A phenylalanine on one strand of the target, a DUF4286 domain-containing protein from Bacteroidales, offers its ring to the first two helices of a 76-residue minibinder. The structures and binding effects described here are computed predictions, not laboratory observations.

The target sequence: MHLINTSFHAAKPIADAIIGDVRTILMPLMTGSSLFTDIVMAEILVEVDPDCKSFTLQGKADDLNKAMEWFQHEGQEFFNGLHRRYGQNVVYFTTPMRII

The starting binder: SDEEIADFLESQLEQILENAREGGTDERRKRRIARAVARELYFALKEASGGDGDGDPELVEMVEKLIPDFLEELFQ

Predicted complex (target, then binder):
């Protein structure tokens, strides 16, 4: 069992819009794929950049390779949309983890 | 495999670099990107290091190389 963590680092003025997009677009896509369970979004409370808000989206996956592939294809369409709208005001990064 | 995980992480870094080049190269922007990416690669490194007996030294070595390579490319 794996935990697929996607962190978002967004400029404060656009952060709420991105949280909304993750909630209404990305999370339903992850649910619809049937590759992920226990999908949760959380704000990272430790502030390292006063101009940014950081938050994470996590999902559990049994098949690591399919989960990584999903983020590179279906998930990538969502990330491309963020880049078109917000440019460099958002950085995102997906890290696969093993549940121990 | 370790190589598939490392390739997955590296492909995201390449995309971040490409996006940074599109938007220009101002110093404040580069520092913001570097902080975000360093934080994420440090998480990946900790994950690859694991706990007792569960570490993956080959993956650790691959991820460790990604950090300096990314920073060098970003600040060129």

Every mutation is in the binder. Each variant is built on, and compared with, the working design, meaning the best so far.

Is complex formation favoured or disfavoured by valine in place of Ile5 and proline in place of Asp54? Strongly disfavoured, in the prediction. Ile5, in the first helix, rests against the target's Leu64 and Met68, while Asp54, in a loop, has no lasting contact. Valine shortens the hydrophobic reach and proline restricts the backbone, but the variant cannot be placed reliably, so the cause stays open.

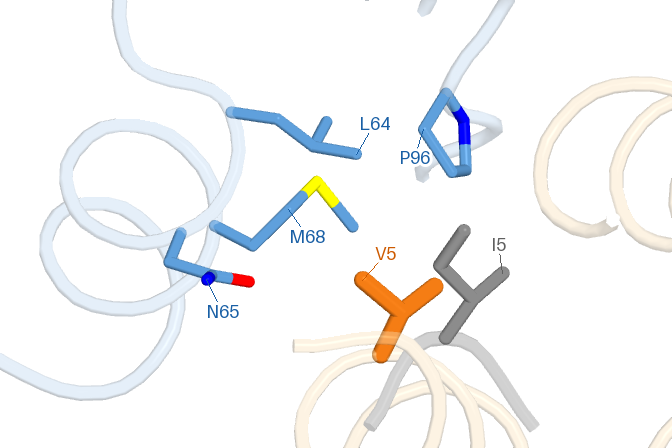
Valine in place of Ile5 near the target's Leu64 and Met68, with the old side chain gray, the new one orange and target residues blue. In every panel, a dashed line is a polar contact in that particular model; the text goes by what most predictions agree on, which may be fewer bonds.

How would you sum up the effect of isoleucine in place of Phe8 and alanine in place of Gly23? Greatly reduced predicted binding, with no dependable pose. Both sit in the first helix. Gly23 only grazes the target's Gln88, whereas Phe8 nestles among its Met68, Phe71, Gln72, Thr94 and Pro96. A branched side chain may fill that space less well than a flat ring.

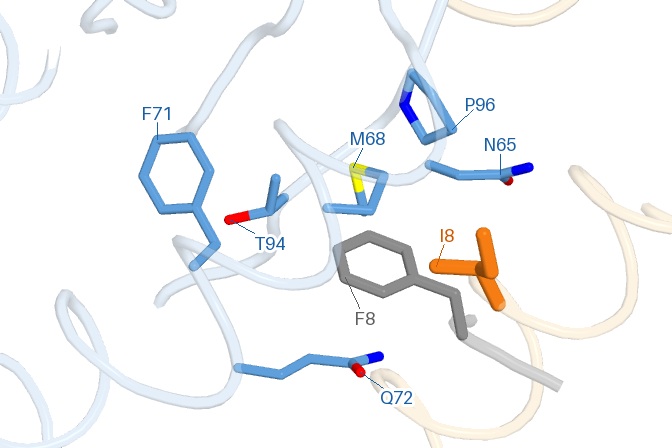
Isoleucine in place of Phe8, with the target's Met68, Phe71, Gln72 and Pro96.

Are tyrosine in place of Glu4 and isoleucine in place of Glu40 bad news? Yes, predicted binding suffers badly, and the binder's position becomes uncertain. Glu4 is marginal to the interface, but Glu40, in the second helix, hydrogen-bonds to the target's Ser7 and His9 and leans on Phe93. Isoleucine cannot make those bonds, a plausible source of the loss.

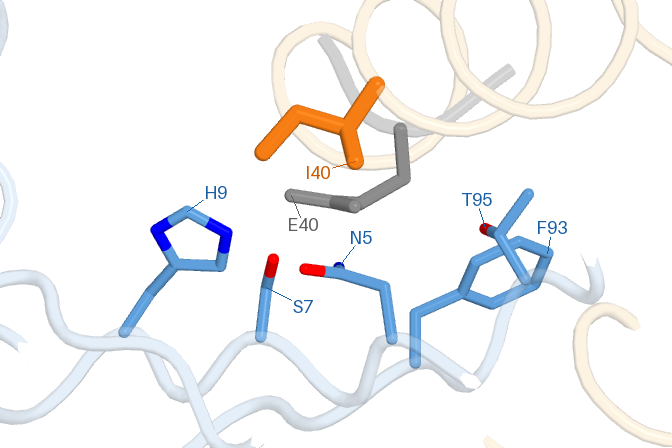
Isoleucine in place of Glu40, laid onto the earlier design's pose beside the target's Ser7, His9 and Phe93.

Do tryptophan in place of Arg35 and lysine in place of Ala44 give the target a stronger partner? No, a far weaker one is predicted, without a credible pose. In the second helix, Arg35 forms a salt bridge with the target's Asp49, and Ala44 brushes its Thr95. Tryptophan gives up the charge pairing, and lysine may crowd the strand.

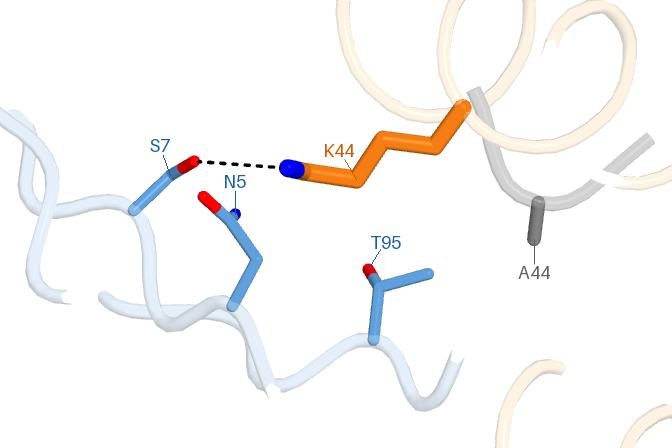
Lysine in place of Ala44, near the target's Asn5, Ser7 and Thr95.

What do tryptophan in place of Leu13 and alanine in place of Arg32 do to the strength of the complex? They weaken it sharply in the model, leaving no trustworthy arrangement. Leu13, in the first helix, lies against the target's Phe93, and Arg32, in the second, against its Cys52. Extra bulk at the ring or lost packing at the cysteine could be responsible.

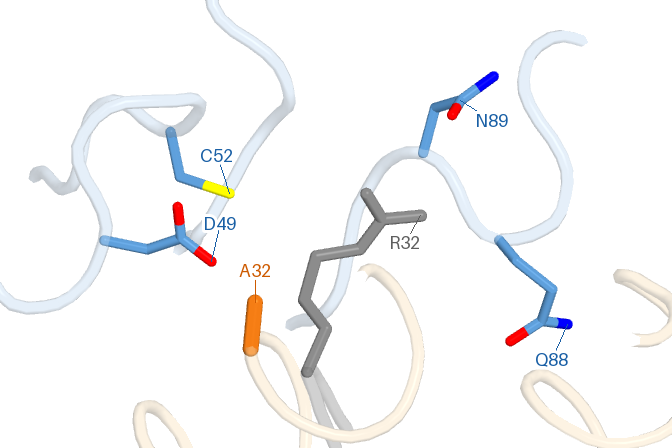
Alanine in place of Arg32, near the target's Asp49 and Cys52.

How does binding shift, if at all, with valine in place of Ile16 and threonine in place of Gly23? The prediction shifts far downward, and no pose is convincing. These first-helix residues have only glancing contacts, Ile16 with the target's Val91, Tyr92 and Phe93, and Gly23 with its Gln88. That does little to explain so large a loss.

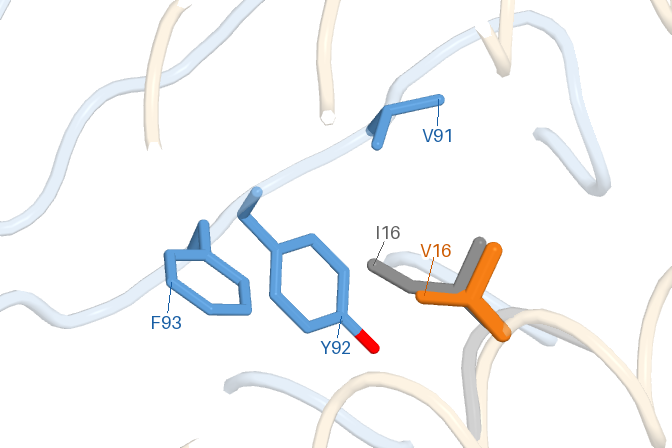
Valine in place of Ile16, beside the target's Val91, Tyr92 and Phe93.

Is complex formation favoured or disfavoured by glutamine in place of Arg29 and asparagine in place of Glu47? Favoured, the model says, and this becomes the working design. Both mutations put neutral amides in the second helix. Gln29 skims the target's Gln88 as arginine did, and Asn47 keeps the packing against its Met97. These unchanged contacts leave the gain unexplained.

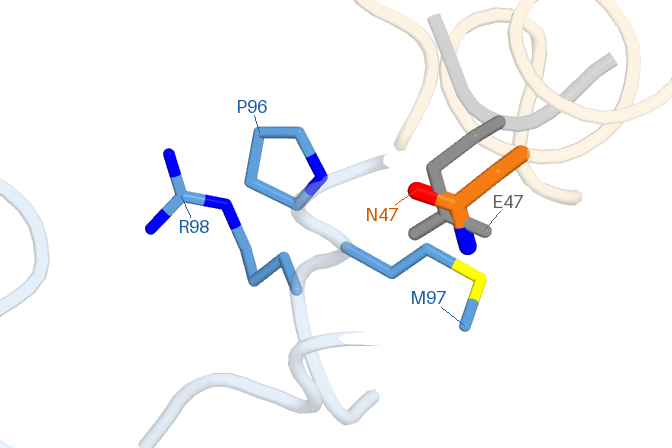
Asparagine in place of Glu47, beside the target's Pro96, Met97 and Arg98.

What is the consequence of leucine in place of Phe43 and alanine in place of Gly51? Enhanced predicted binding, so both are carried forward. In the second helix, Leu43 keeps the ring's contacts with the target's Thr95 and Met97 but no longer reaches Asn5. Binder position 51, in a loop, has no steady contact either way. Leucine may fit more comfortably, or alanine may steady the loop.

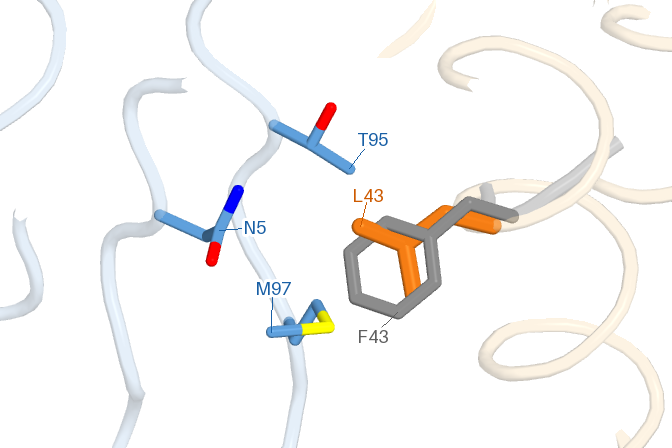
Leucine in place of Phe43, with the target's Asn5, Thr95 and Met97.

Are glutamate in place of Arg32, valine in place of Ile33 and alanine in place of Arg35 bad news? Yes, predicted binding suffers. In the working design both arginines meet the target's Asp49, Arg32 by packing and Arg35 by a salt bridge. Glu32 now brings a like charge close, and Ala35 loses contact, while Val33 remains peripheral. This acidic loop appears to prefer positive neighbours.

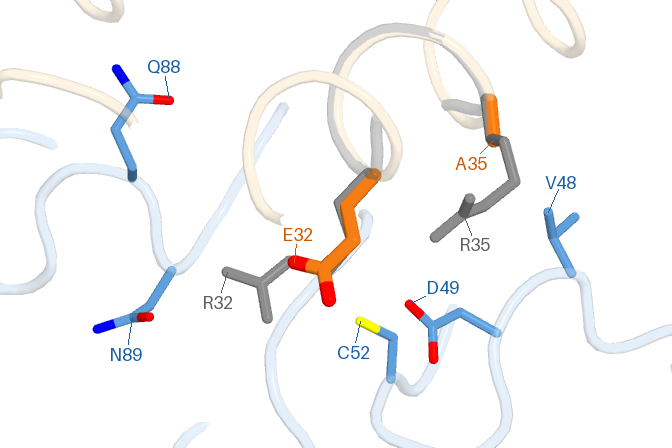
Glutamate in place of Arg32 and alanine in place of Arg35, near the target's Asp49 and Cys52.

Do leucine in place of Phe8 and histidine in place of Ile16 make a stronger partner? No, the model expects a weaker one. Leu8 holds on to the target's Met68, Gln72 and Pro96 but loses Phe71 and Thr94. His16 packs against the target's Val91 and Tyr92 and hydrogen-bonds to the Tyr92 backbone, and binder Gln15 gains bonds to the target's Gln76 and Asn80. These additions apparently cannot offset the missing ring and binder Leu43's lost contact with the target's Thr95.

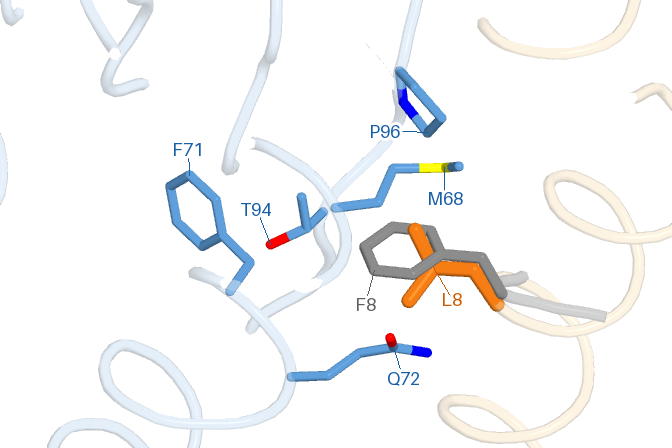
Leucine in place of Phe8, with the target's Met68, Phe71, Gln72, Thr94 and Pro96.

What do lysine in place of Ala36 and methionine in place of Glu40 do to the complex? They weaken it greatly in the prediction. Lys36, in the second helix, touches the target's His9 and Val91 as alanine did. Met40 packs against the target's Ser7, Val91 and Phe93, but the hydrogen bonds to Ser7 and His9 vanish, as do binder Arg35's salt bridge and Arg39's hold on the nearby target loop. Hydrophobic contact seems a poor substitute here.

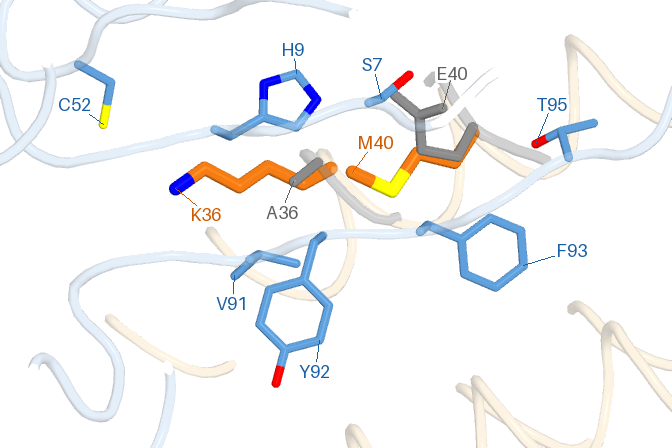
Methionine in place of Glu40 and lysine in place of Ala36, near the target's Ser7, His9, Val91 and Phe93.

Which way does binding shift with alanine in place of Leu9 and valine in place of Ala36? Downward, as modelled. Leu9, in the first helix, presses on the target's Phe93, which alanine scarcely reaches. Val36 adds the target's Val48 to its neighbours, yet binder Arg39 loses its bond to the target's Val46 backbone and binder Leu43 leaves the target's Thr95. Thinner cover on the ring or a nudged second helix could explain the decline.

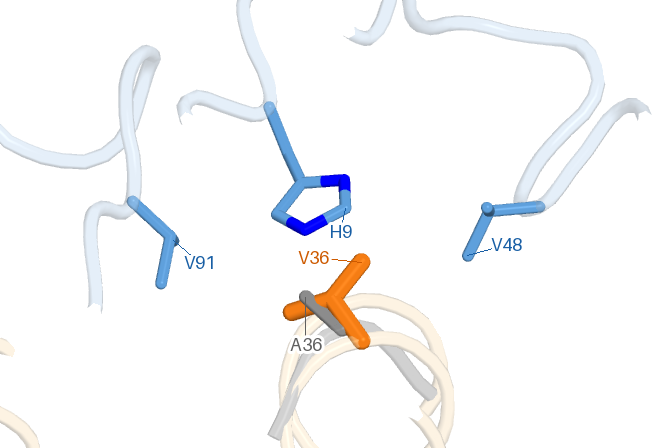
Valine in place of Ala36, with the target's His9, Val48 and Val91.

Is complex formation favoured or disfavoured by alanine in place of Glu22 and alanine in place of Asn47? Neither; predicted binding is about the same, and the working design stands. Position 22, in the first helix, loses a faint contact with the target's His83. Ala47 still meets the target's Met97 but lacks the hydrogen bond that Asn47 by now makes to the Arg98 backbone. Neither lost contact looks essential.

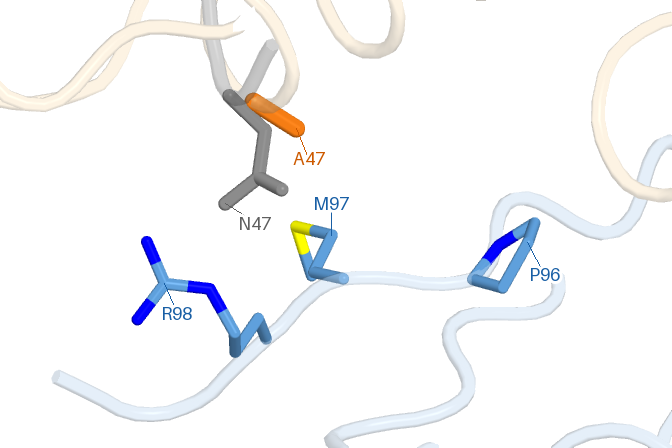
Alanine in place of Asn47, beside the target's Met97 and Arg98.

How would you sum up tryptophan in place of Phe8, serine in place of Gln12 and histidine in place of Arg35? Greatly reduced predicted binding, with the pose unresolved. Gln12, in the first helix, lies along the target's Phe93 and Thr94 and hydrogen-bonds to the Thr94 backbone. Serine may fall short of that, tryptophan may overfill the space around Phe8, and mostly neutral histidine is a poor charge partner for the target's Asp49.

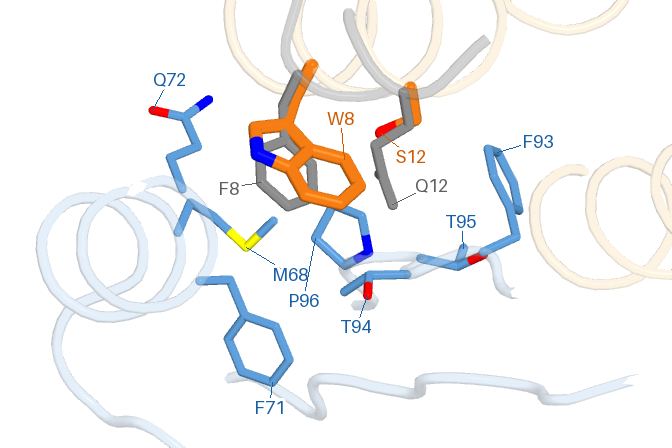
Tryptophan in place of Phe8 and serine in place of Gln12, near the target's Phe71, Phe93, Thr94 and Pro96.

Are phenylalanine in place of Gln12, glutamate in place of Gln29 and glycine in place of Ala36 bad news? Yes, predicted binding falls steeply, and no reliable complex emerges. Phenylalanine cannot supply Gln12's hydrogen bond to the target's Thr94. Glycine removes the methyl group facing the target's His9 and Val91 and may loosen the helix, while Glu29 adds charge at the rim. Any of these could contribute.

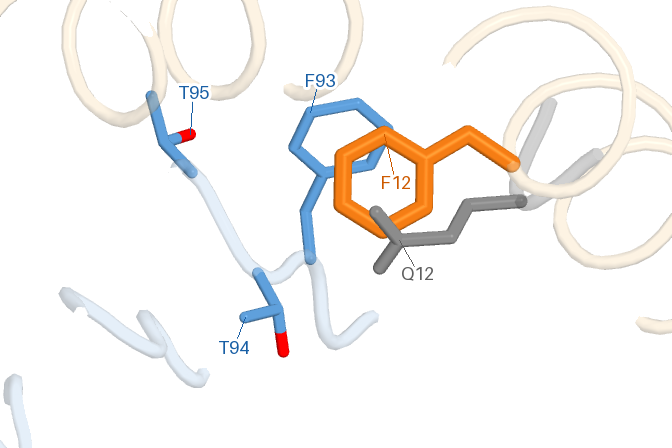
Phenylalanine in place of Gln12, laid onto the earlier design's pose beside the target's Phe93, Thr94 and Thr95.

Do alanine in place of Arg28 and phenylalanine in place of Leu43 give the target a stronger partner? No, a weaker one is predicted. Arg28, in the second helix, forms a salt bridge with the target's Asp51, which alanine cannot keep. The restored Phe43 regains the target's Asn5 alongside Thr95 and Met97. The lost bridge may be the cost, though the ring also accompanied the poorer design in the earlier comparison with leucine.

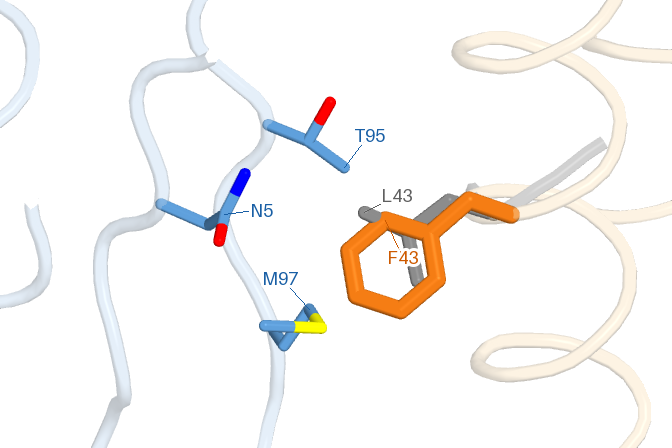
Phenylalanine in place of Leu43, with the target's Asn5, Thr95 and Met97.

What do phenylalanine in place of Arg39, aspartate in place of Glu40 and aspartate in place of Lys46 do to the complex? They strengthen it in the model, and this becomes the working design. Phe39 gives up arginine's bond to the target's Val46 backbone and packs against His9 and Ile44 as well as Val48. Asp40 preserves the bonds to the target's Ser7 and His9 and the contact with Phe93, while position 46 stays clear of the target. Binder Arg32 gains a salt bridge with the target's Asp51, though binder Leu43 leaves Thr95. Broader hydrophobic packing beside intact hydrogen bonds is a plausible explanation, but no mutation is tested alone.

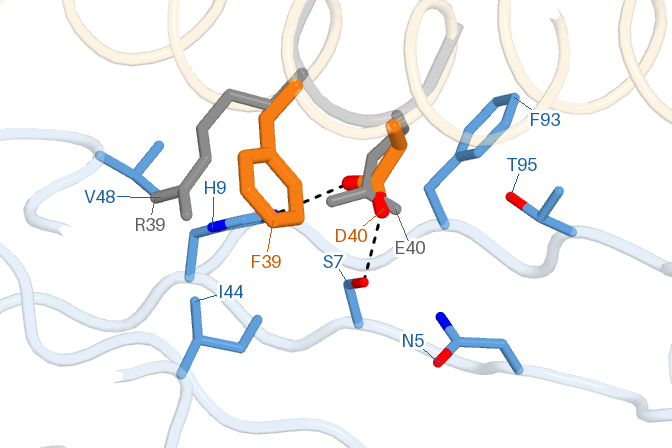
Aspartate in place of Glu40 and phenylalanine in place of Arg39, near the target's Ser7, His9, Ile44 and Val48.

Which design is best overall? This last variant, which carries Gln29, Phe39, Asp40, Leu43, Asp46, Asn47 and Ala51. It has a confidently modelled interface and is predicted to bind far better than the start.

Its sequence: SDEEIADFLESQLEQILENAREGGTDERQKRRIARAVAFDLYLALDNASGADGDGDPELVEMVEKLIPDFLEELFQ

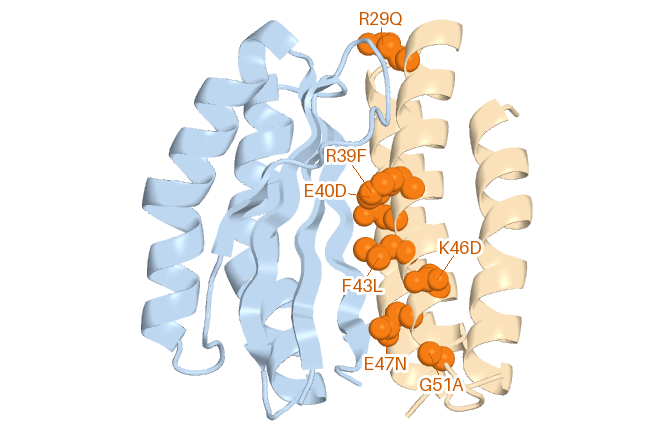
The final complex, with the target pale blue, the binder pale orange and side chains that differ from the start as orange spheres.

What does this target want from a binder? Since mutations always come in groups, each preference is an inference. On the binder's first helix, the predictions favour Phe8 in the space by the target's Phe71 and Pro96, Ile5 against its Leu64, and Gln12 bonded to its Thr94 backbone. Binder leucines at 9, 13 and 41 cover the target's Phe93.

On the second helix, they favour small Ala36 and a carboxylate at 40 facing the target's His9, with the carboxylate also reaching Ser7. Binder Phe39 suits the target's Ile44 and Val48, Leu43 suits its Met97, and arginines at 28, 32 and 35 complement its Asp49 and Asp51.

The predictions discourage replacing the binder's Phe8 or Gln12, resizing Leu9, Leu13 or Ala36, putting a hydrophobic side chain at 40, and removing or reversing the positive charge that faces the target's acidic loop.